# Side-chain swaps in an antibody against a PadR family transcriptional regulator

The target was a PadR family transcriptional regulator, with this sequence: MVPCPEAMRIGSMVKFYTLCLLKEGPKHGYDLLTQLKVKLDSGISTSQVYPFLASLEKHGYIAVKRTGQRGKKVYRLTAEGQLFVNGFLQRFGDLVHLALEPKLRSCTHCGCKLLEGGVQERMGGRKLTFCCHHCAGSFRKMHH

The starting antibody Fv, numbered sequentially along each chain, was: VH: EVQLVESGGGLVQPGGSLRLSCAASGFSILLHIMHWVRQAPGKGLEWVGWIFALFGLTDYADSVKGRFTISADTSKNTAYLQMNSLRAEDTAVYYCARLGDSSAYWGQGTLVTVSS VL: DIQMTQSPSSLSASVGDRVTITCRASQDIDWYLAWYQQKPGKAPKLLIYSADDLQSGVPSRFSGSGSGTDFTLTISSLQPEDFATYYCQQELTVLKTFGQGTKVEIK

Folding the sequences together gives this model.
Amino acid sequence: MVPCPEAMRIGSMVKFYTLCLLKEGPKHGYDLLTQLKVKLDSGISTSQVYPFLASLEKHGYIAVKRTGQRGKKVYRLTAEGQLFVNGFLQRFGDLVHLALEPKLRSCTHCGCKLLEGGVQERMGGRKLTFCCHHCAGSFRKMHH
Amino acid sequence: EVQLVESGGGLVQPGGSLRLSCAASGFSILLHIMHWVRQAPGKGLEWVGWIFALFGLTDYADSVKGRFTISADTSKNTAYLQMNSLRAEDTAVYYCARLGDSSAYWGQGTLVTVSS
Amino acid sequence: DIQMTQSPSSLSASVGDRVTITCRASQDIDWYLAWYQQKPGKAPKLLIYSADDLQSGVPSRFSGSGSGTDFTLTISSLQPEDFATYYCQQELTVLKTFGQGTKVEIK
């Protein structure tokens, strides 16, 4: 099992929302900073944002392209960056679901957690929970 | 300085198995997607698969899915390509690579020959 | 999957010639395209990324252009060290797709 993400701190919230904004599509650096100030704290500064953008670029998770008049920089997730952001957000979502876990059920086939919904099927006199019809079908196929 | 060094290539019979290694230095493979790309003699480049060790994610080309497995040992900073049920068409130079948008790092390649 | 088609598959040229290689993607890949150079027995070397951005250390005689589906690599004045095989690669997805290659040979 891959270790869980590091504990989130206030500076980590800036990093988190930066990733969310980049996931929406390409952003100018000014637009990123402006949106972060609105969503989190008007006191957010370039020193909290641009070093993180530089780190993302160093790791190949974003690309910088000069576009339009005056050659303004546009930041965009690379294909590898999309995979990184999706994996990171899934781990963050898992932490939220763990806080709700007393109410959660698990898919019998894949183990994912359900708050509500999913598919229930009776097998061998027991009700089994599945996250979707595909998982139920796969389990049935393996245990018929 | 970023370096990638493949090893483990050689001659193997059809149906056999072989494990390739990609030793990385100058960066941590934990934080980067590592690719395997192969090139049959006289042919073009063919992507084989990738691993993102941070999240334990992998994906493979259809031509090798079910036969090849990519793994990583982050304590040794090394990626592996386990090749099973080898076929003659798997004969190629195998490269490991770190492929970013603005940078690309390739190993020197290791030759795998599948022949009876 | 995104297919990349290069043209021509090979060409013969003399030192000093202007060489143009084209690459077409099966779908819109915006400017997510790289060009590589490969010499016999060597690993590929990145020349151009993001369609028209020159990699550090690559001579200025190399240039890239295009967006969407049609891309061009140009060598303005071919040098002896430029005889090699050239590949385009789409950068849009993690599943890397290469063109079939263009071999540039001495005339």

All structures and effects on binding described here were computed, and none was measured in an experiment.

## 1. Heavy-chain G56I and light-chain S50R

The first variant combined heavy-chain G56I with light-chain S50R, and predicted binding was essentially unchanged. Heavy-chain position 56, in CDR-H2, had no stable contact with the target as either glycine or isoleucine. In CDR-L2, light-chain S50 had made a backbone hydrogen bond to target K65. The arginine instead lay against A63 and bonded to the backbone of V64, on the same target strand, while light-chain W31 also reached A63. Trading one hold on the strand for another apparently brought no net gain, and the starting design remained the current lead.

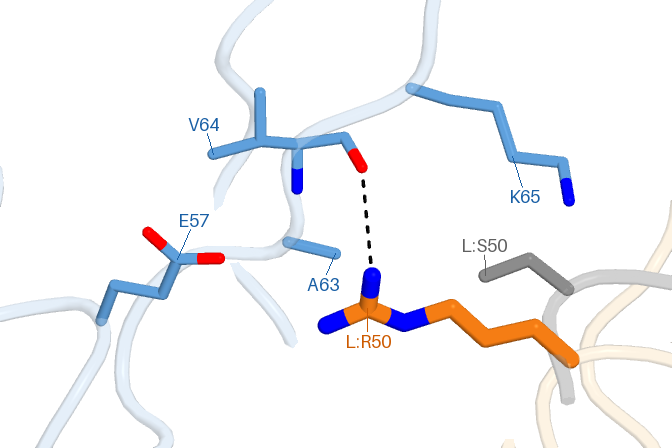
Light-chain S50R is shown near target E57, A63, V64 and K65, with the old side chain in gray, the new one in orange and target residues in blue. Only one of the repeated predictions is pictured each time, with dashes for its possible hydrogen bonds; the description keeps to bonds found in a majority of the models.

## 2. Light-chain D52N

With light-chain D52N, predicted affinity stayed about the same. The CDR-L2 aspartate had formed a salt bridge with target K65, and the similarly shaped but neutral asparagine hydrogen-bonded to that lysine. Heavy-chain D101 lost contact with target A63. The charge at light-chain position 52 seemed dispensable, perhaps because neighboring light-chain D53 also offered K65 an acidic partner. The swap was not kept.

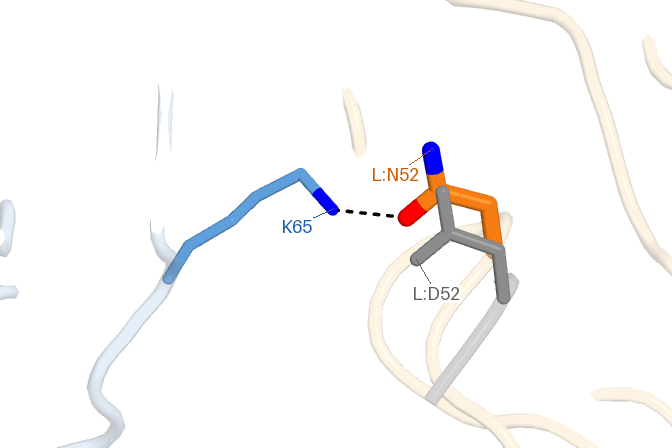
Light-chain D52N is shown beside target K65.

## 3. Heavy-chain F52Y and light-chain Y32D

Pairing heavy-chain F52Y with light-chain Y32D made little difference to the modelled interface. In CDR-H2, tyrosine covered the same helical target residues as phenylalanine, L83 and F84, and its hydroxyl gained no target partner. In CDR-L1, light-chain Y32 had rested against target R76 and hydrogen-bonded to it, whereas aspartate formed a salt bridge. Heavy-chain D101 again left target A63. The new charge pair may only have made up for the lost ring, and neither swap was retained.

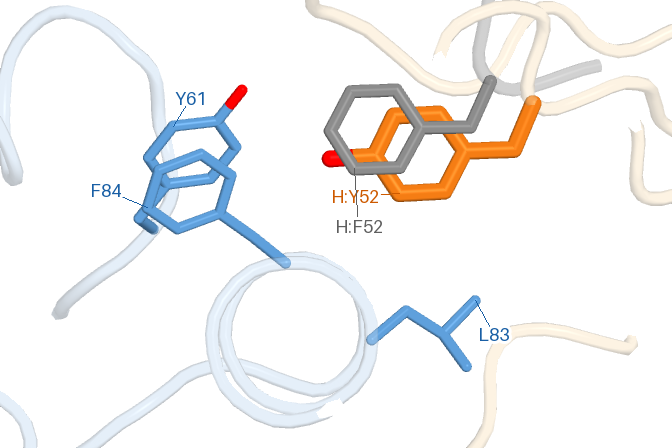
Heavy-chain F52Y is shown with target Y61, L83 and F84.

## 4. Heavy-chain H32F and F55Y

Heavy-chain H32F and F55Y were introduced together, and predicted affinity increased. In CDR-H1, phenylalanine preserved the histidine's contact with target H59 but gave up its hydrogen bond to that residue's backbone. In CDR-H2, heavy-chain F55 had lain along a target helix at F84, G87, F88 and R91. Tyrosine stayed against F84, G87 and R91 and added hydrogen bonding to the backbone of F84 and F88. Heavy-chain D101 lost its contact with target A63.

Glycine leaves a helix's backbone exposed, so the surface around target G87 plausibly suited a flat ring bearing a polar group. The gain could not be assigned to either swap alone, however. Both were carried into the current lead.

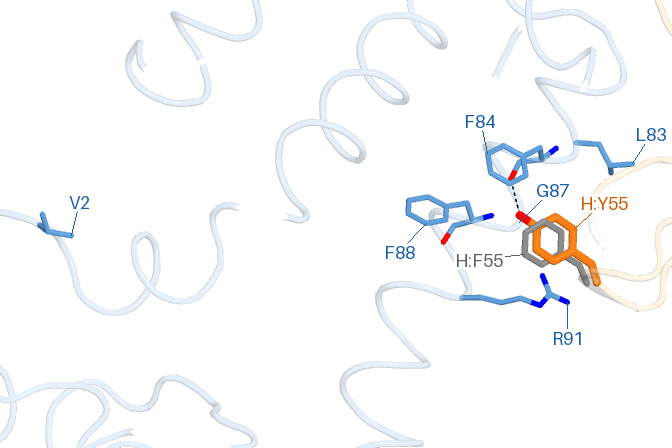
Heavy-chain F55Y is shown among target V2, L83, F84, G87, F88 and R91.

## 5. Light-chain W31D

Predicted binding was unchanged by light-chain W31D. The CDR-L1 tryptophan had covered target A63 and R76, while aspartate formed salt bridges with K65 and R76. Light-chain V94 also lost contact with target E80. These basic strand residues appeared to accept either a ring or an acid, probably because the cost of stripping water from charged groups offsets much of their attraction. The tryptophan stayed.

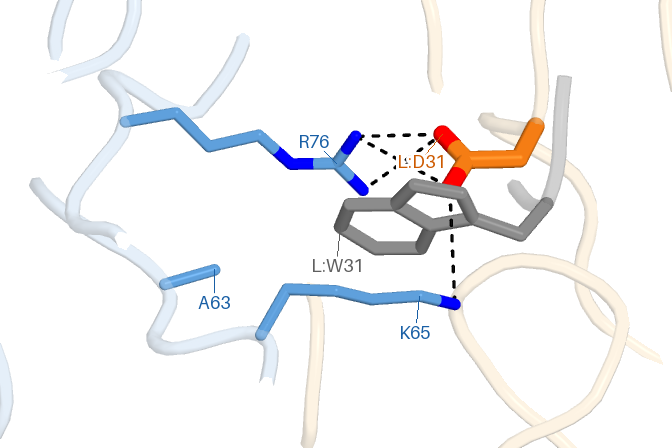
Light-chain W31D is shown with target A63, K65 and R76.

## 6. Heavy-chain L31F

The swap heavy-chain L31F left predicted affinity where it was. Leucine and phenylalanine at this CDR-H1 position both touched target H59 and made a backbone hydrogen bond to Y61, so the larger side chain found no new partner. Elsewhere, target R76 gained a salt bridge with heavy-chain D101 and a hydrogen bond with light-chain S50, while light-chain V94 moved off target E80. These shifts brought no net benefit, and the current lead stood.

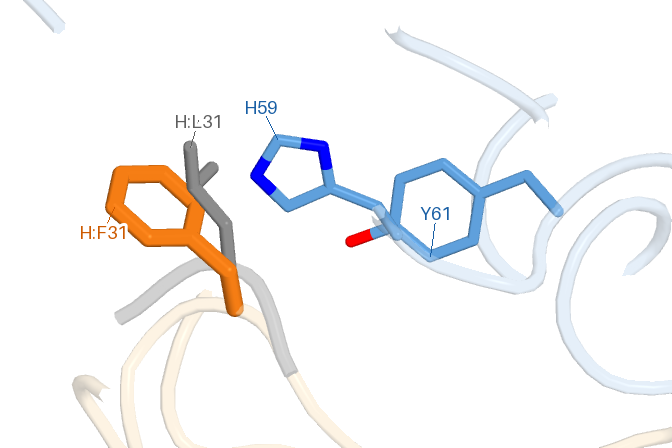
Heavy-chain L31F is shown next to target H59 and Y61.

## 7. Heavy-chain Y55W

For heavy-chain Y55W, the modelled interface was about as good as that of the current lead. Tryptophan lay across target F84, G87, F88 and R91 and hydrogen-bonded to the backbone of L83 and F84, where tyrosine had used F84 and F88. Heavy-chain D101 regained target A63. Both rings carry a hydrogen-bond donor, which may explain why they were interchangeable on this helix. Tyrosine was retained.

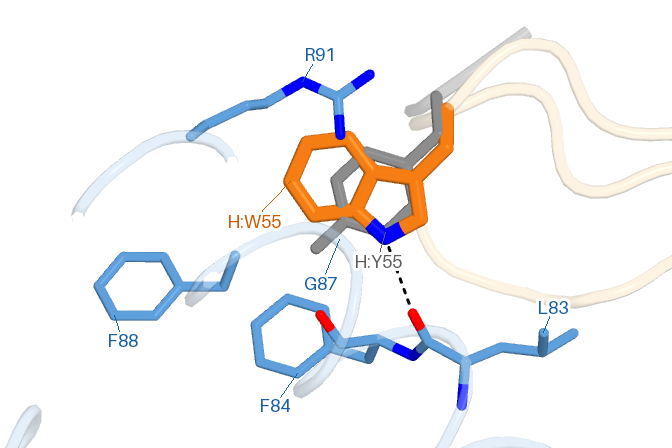
Heavy-chain Y55W is shown against target L83, F84, G87, F88 and R91.

## 8. Heavy-chain I33Y

Heavy-chain I33Y produced no clear change in predicted binding. The CDR-H1 isoleucine had touched target E80, whereas tyrosine spread over Y61, E80 and L83 and hydrogen-bonded to the E80 backbone. At the same time, heavy-chain F52 lost L83, and heavy-chain D101 shifted from target T78 to A63. The larger ring seemed partly to take over surface that a neighbor had already covered. It was not carried forward.

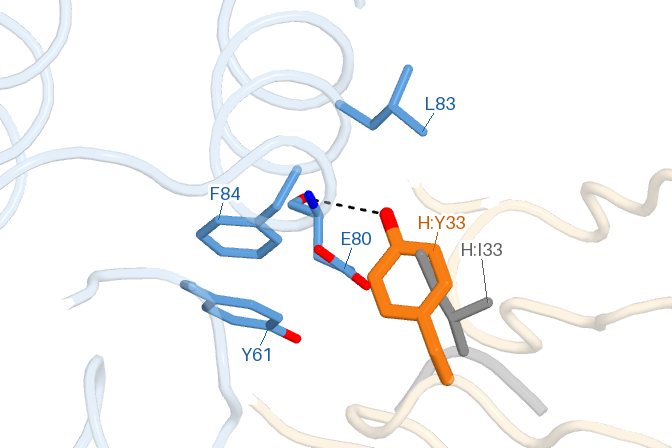
Heavy-chain I33Y is shown with target Y61, E80, L83 and F84.

## 9. Heavy-chain L31T

Predicted affinity was higher with heavy-chain L31T. Threonine preserved the backbone hydrogen bond to target Y61 and replaced leucine's nonpolar contact with H59 by a hydrogen bond. Heavy-chain D101 moved from target T78 to A63 and came close to E57, a like charge.

Since phenylalanine had achieved no more than leucine here, the histidine at the end of this target helix probably favored a small polar partner over added hydrophobic bulk. This variant became the current lead.

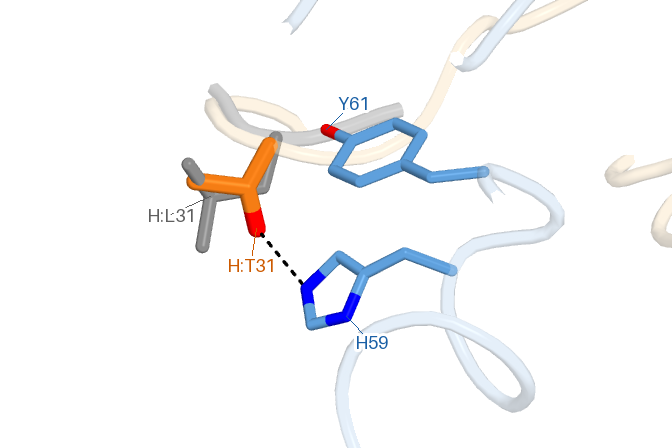
Heavy-chain L31T is shown beside target H59 and Y61.

## 10. Light-chain S50L and D52F

When light-chain S50L and D52F were combined, predicted binding held level. Leucine kept serine's backbone hydrogen bond to target K65 and added side-chain contact with A63 and K65. Phenylalanine gave up the aspartate's salt bridge and only grazed K65. Light-chain W31 lost A63, and heavy-chain D101 moved away from target E57. Gains and losses may have cancelled, although the neutral result of light-chain D52N had already suggested that this salt bridge mattered little. Neither swap was adopted.

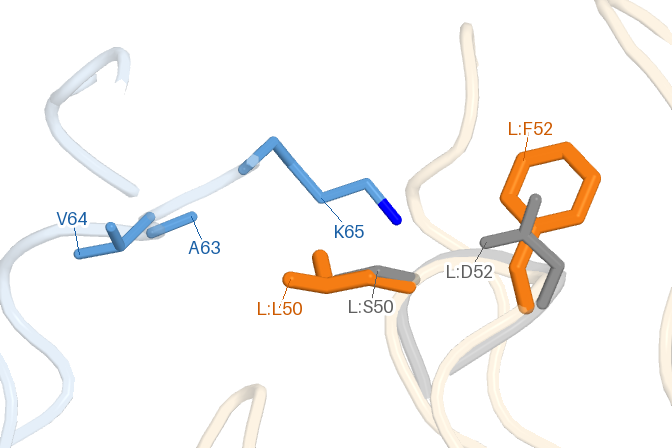
Light-chain S50L and D52F are shown with target A63, V64 and K65, with the old binder laid onto the new pose.

## 11. Heavy-chain F52S and L54F

With heavy-chain F52S and L54F, the modelled interface deteriorated sharply. Heavy-chain F52 had nestled against target Y61, L83 and F84, but serine scarcely reached L83. Heavy-chain L54 had touched target F84 and made a backbone hydrogen bond to R91, whereas phenylalanine contacted C4 in the target's N-terminal loop instead. Heavy-chain F32 also lost target K58. Minor rearrangements elsewhere, including a hydrogen bond from light-chain Y32 to the backbone of target L77, did not compensate.

The likely cause was the uncovering of the hydrophobic patch around target F84, consistent with the earlier tolerance of tyrosine at heavy-chain position 52. The contributions of the individual swaps could not be separated, and both were discarded.

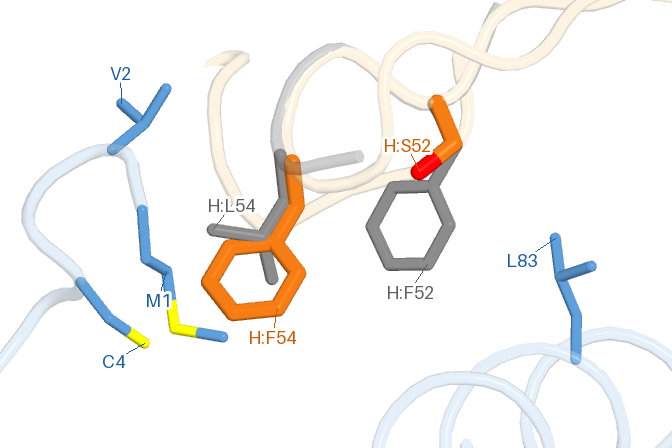
Heavy-chain L54F and F52S are shown with target M1, V2, C4 and L83, with the old binder superimposed on the new pose.

## 12. Light-chain Y32W

The single swap light-chain Y32W improved predicted binding. In the current lead, the tyrosine had only brushed target A63, R76 and L77. Tryptophan settled against A63, R76 and T78, and heavy-chain D101 no longer sat near the like charge of target E57.

The broader ring probably filled space over the target's strands that tyrosine had left open. Aspartate at this position, tried in a paired swap, had brought no gain, which also pointed to surface coverage as more useful than charge. The tryptophan joined the current lead.

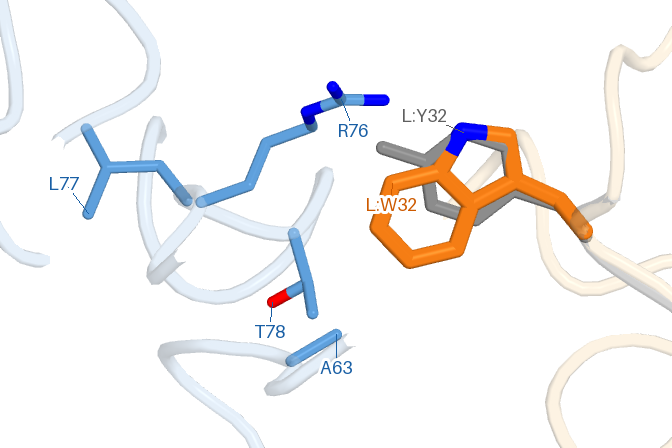
Light-chain Y32W is shown with target A63, R76, L77 and T78, with the old binder overlaid on the new pose.

## 13. Light-chain W31D and V94L

Light-chain W31D, this time with light-chain V94L, left predicted affinity much the same. Aspartate again formed salt bridges with target K65 and R76, replacing the tryptophan's contacts with those residues and A63. In CDR-L3, leucine touched the same helical residues as valine: target A79, E80 and L83. Heavy-chain L30 lost target C4, and heavy-chain T31 lost P5 and M8. The longer aliphatic side chain seemed to add nothing, and both swaps were dropped.

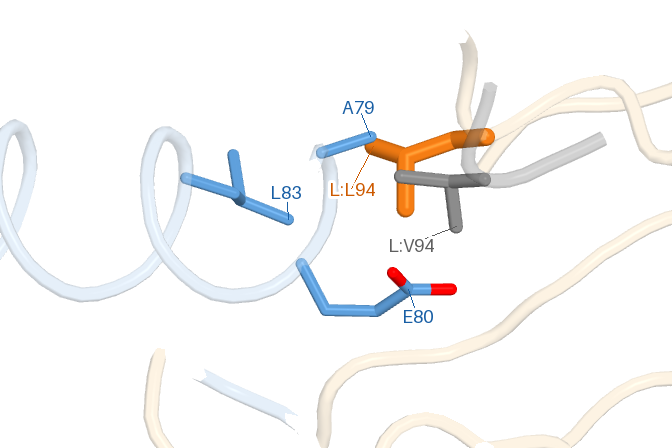
Light-chain V94L is shown against target A79, E80 and L83.

## 14. Light-chain K96R

After light-chain K96R, predicted binding was unchanged. Lysine and arginine at this CDR-L3 position each formed a salt bridge with target E80, suggesting that either positive group served. The lysine was kept.

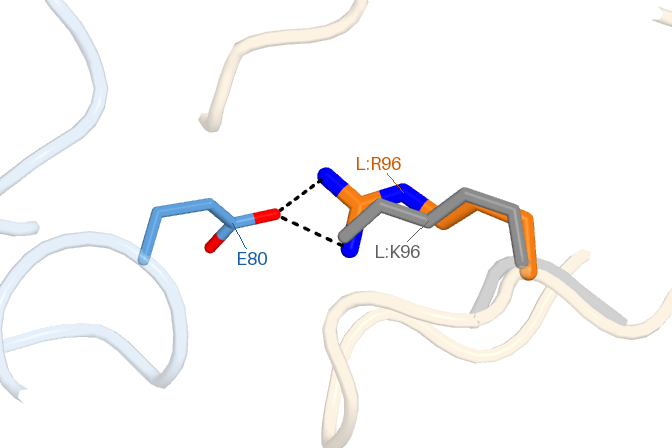
Light-chain K96R is shown with target E80.

## The final design and what the target favors

The best design overall came from variant 12 and carried heavy-chain L31T, H32F and F55Y with light-chain Y32W. Its predicted affinity was much higher than at the start, although confidence in the modelled interface was only moderate.

Its sequence was: VH: EVQLVESGGGLVQPGGSLRLSCAASGFSILTFIMHWVRQAPGKGLEWVGWIFALYGLTDYADSVKGRFTISADTSKNTAYLQMNSLRAEDTAVYYCARLGDSSAYWGQGTLVTVSS VL: DIQMTQSPSSLSASVGDRVTITCRASQDIDWWLAWYQQKPGKAPKLLIYSADDLQSGVPSRFSGSGSGTDFTLTISSLQPEDFATYYCQQELTVLKTFGQGTKVEIK

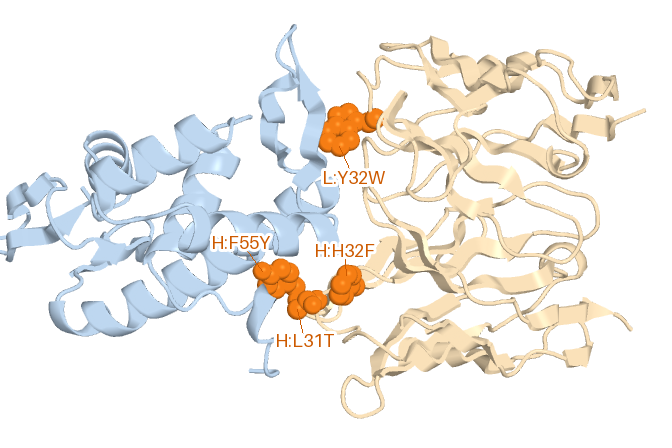
The whole final complex is shown with the target in pale blue, the binder in pale orange and the side chains that differ from the start as orange spheres.

The predictions favored a hydrophobic cover over target Y61, L83 and F84, supplied by an aromatic ring at heavy-chain position 52 with heavy-chain W50 and L54 alongside. Near target G87, tyrosine or tryptophan at heavy-chain position 55 combined a flat face with hydrogen bonding to the helix backbone. Target H59 was best served by a small hydrogen-bonding residue at heavy-chain position 31, next to heavy-chain F32, whose own contribution was never isolated.

On the light chain, the predictions favored a broad ring at position 32, over target A63, R76 and T78. Either basic residue at light-chain position 96 paired with target E80, while the light-chain positions facing target K65 tolerated varied chemistry.

The main thing to avoid, by these predictions, was disrupting the CDR-H2 cover on target F84. Exchanging rings for salt bridges, or adding bulk that merely repeated existing contacts, offered no predicted advantage.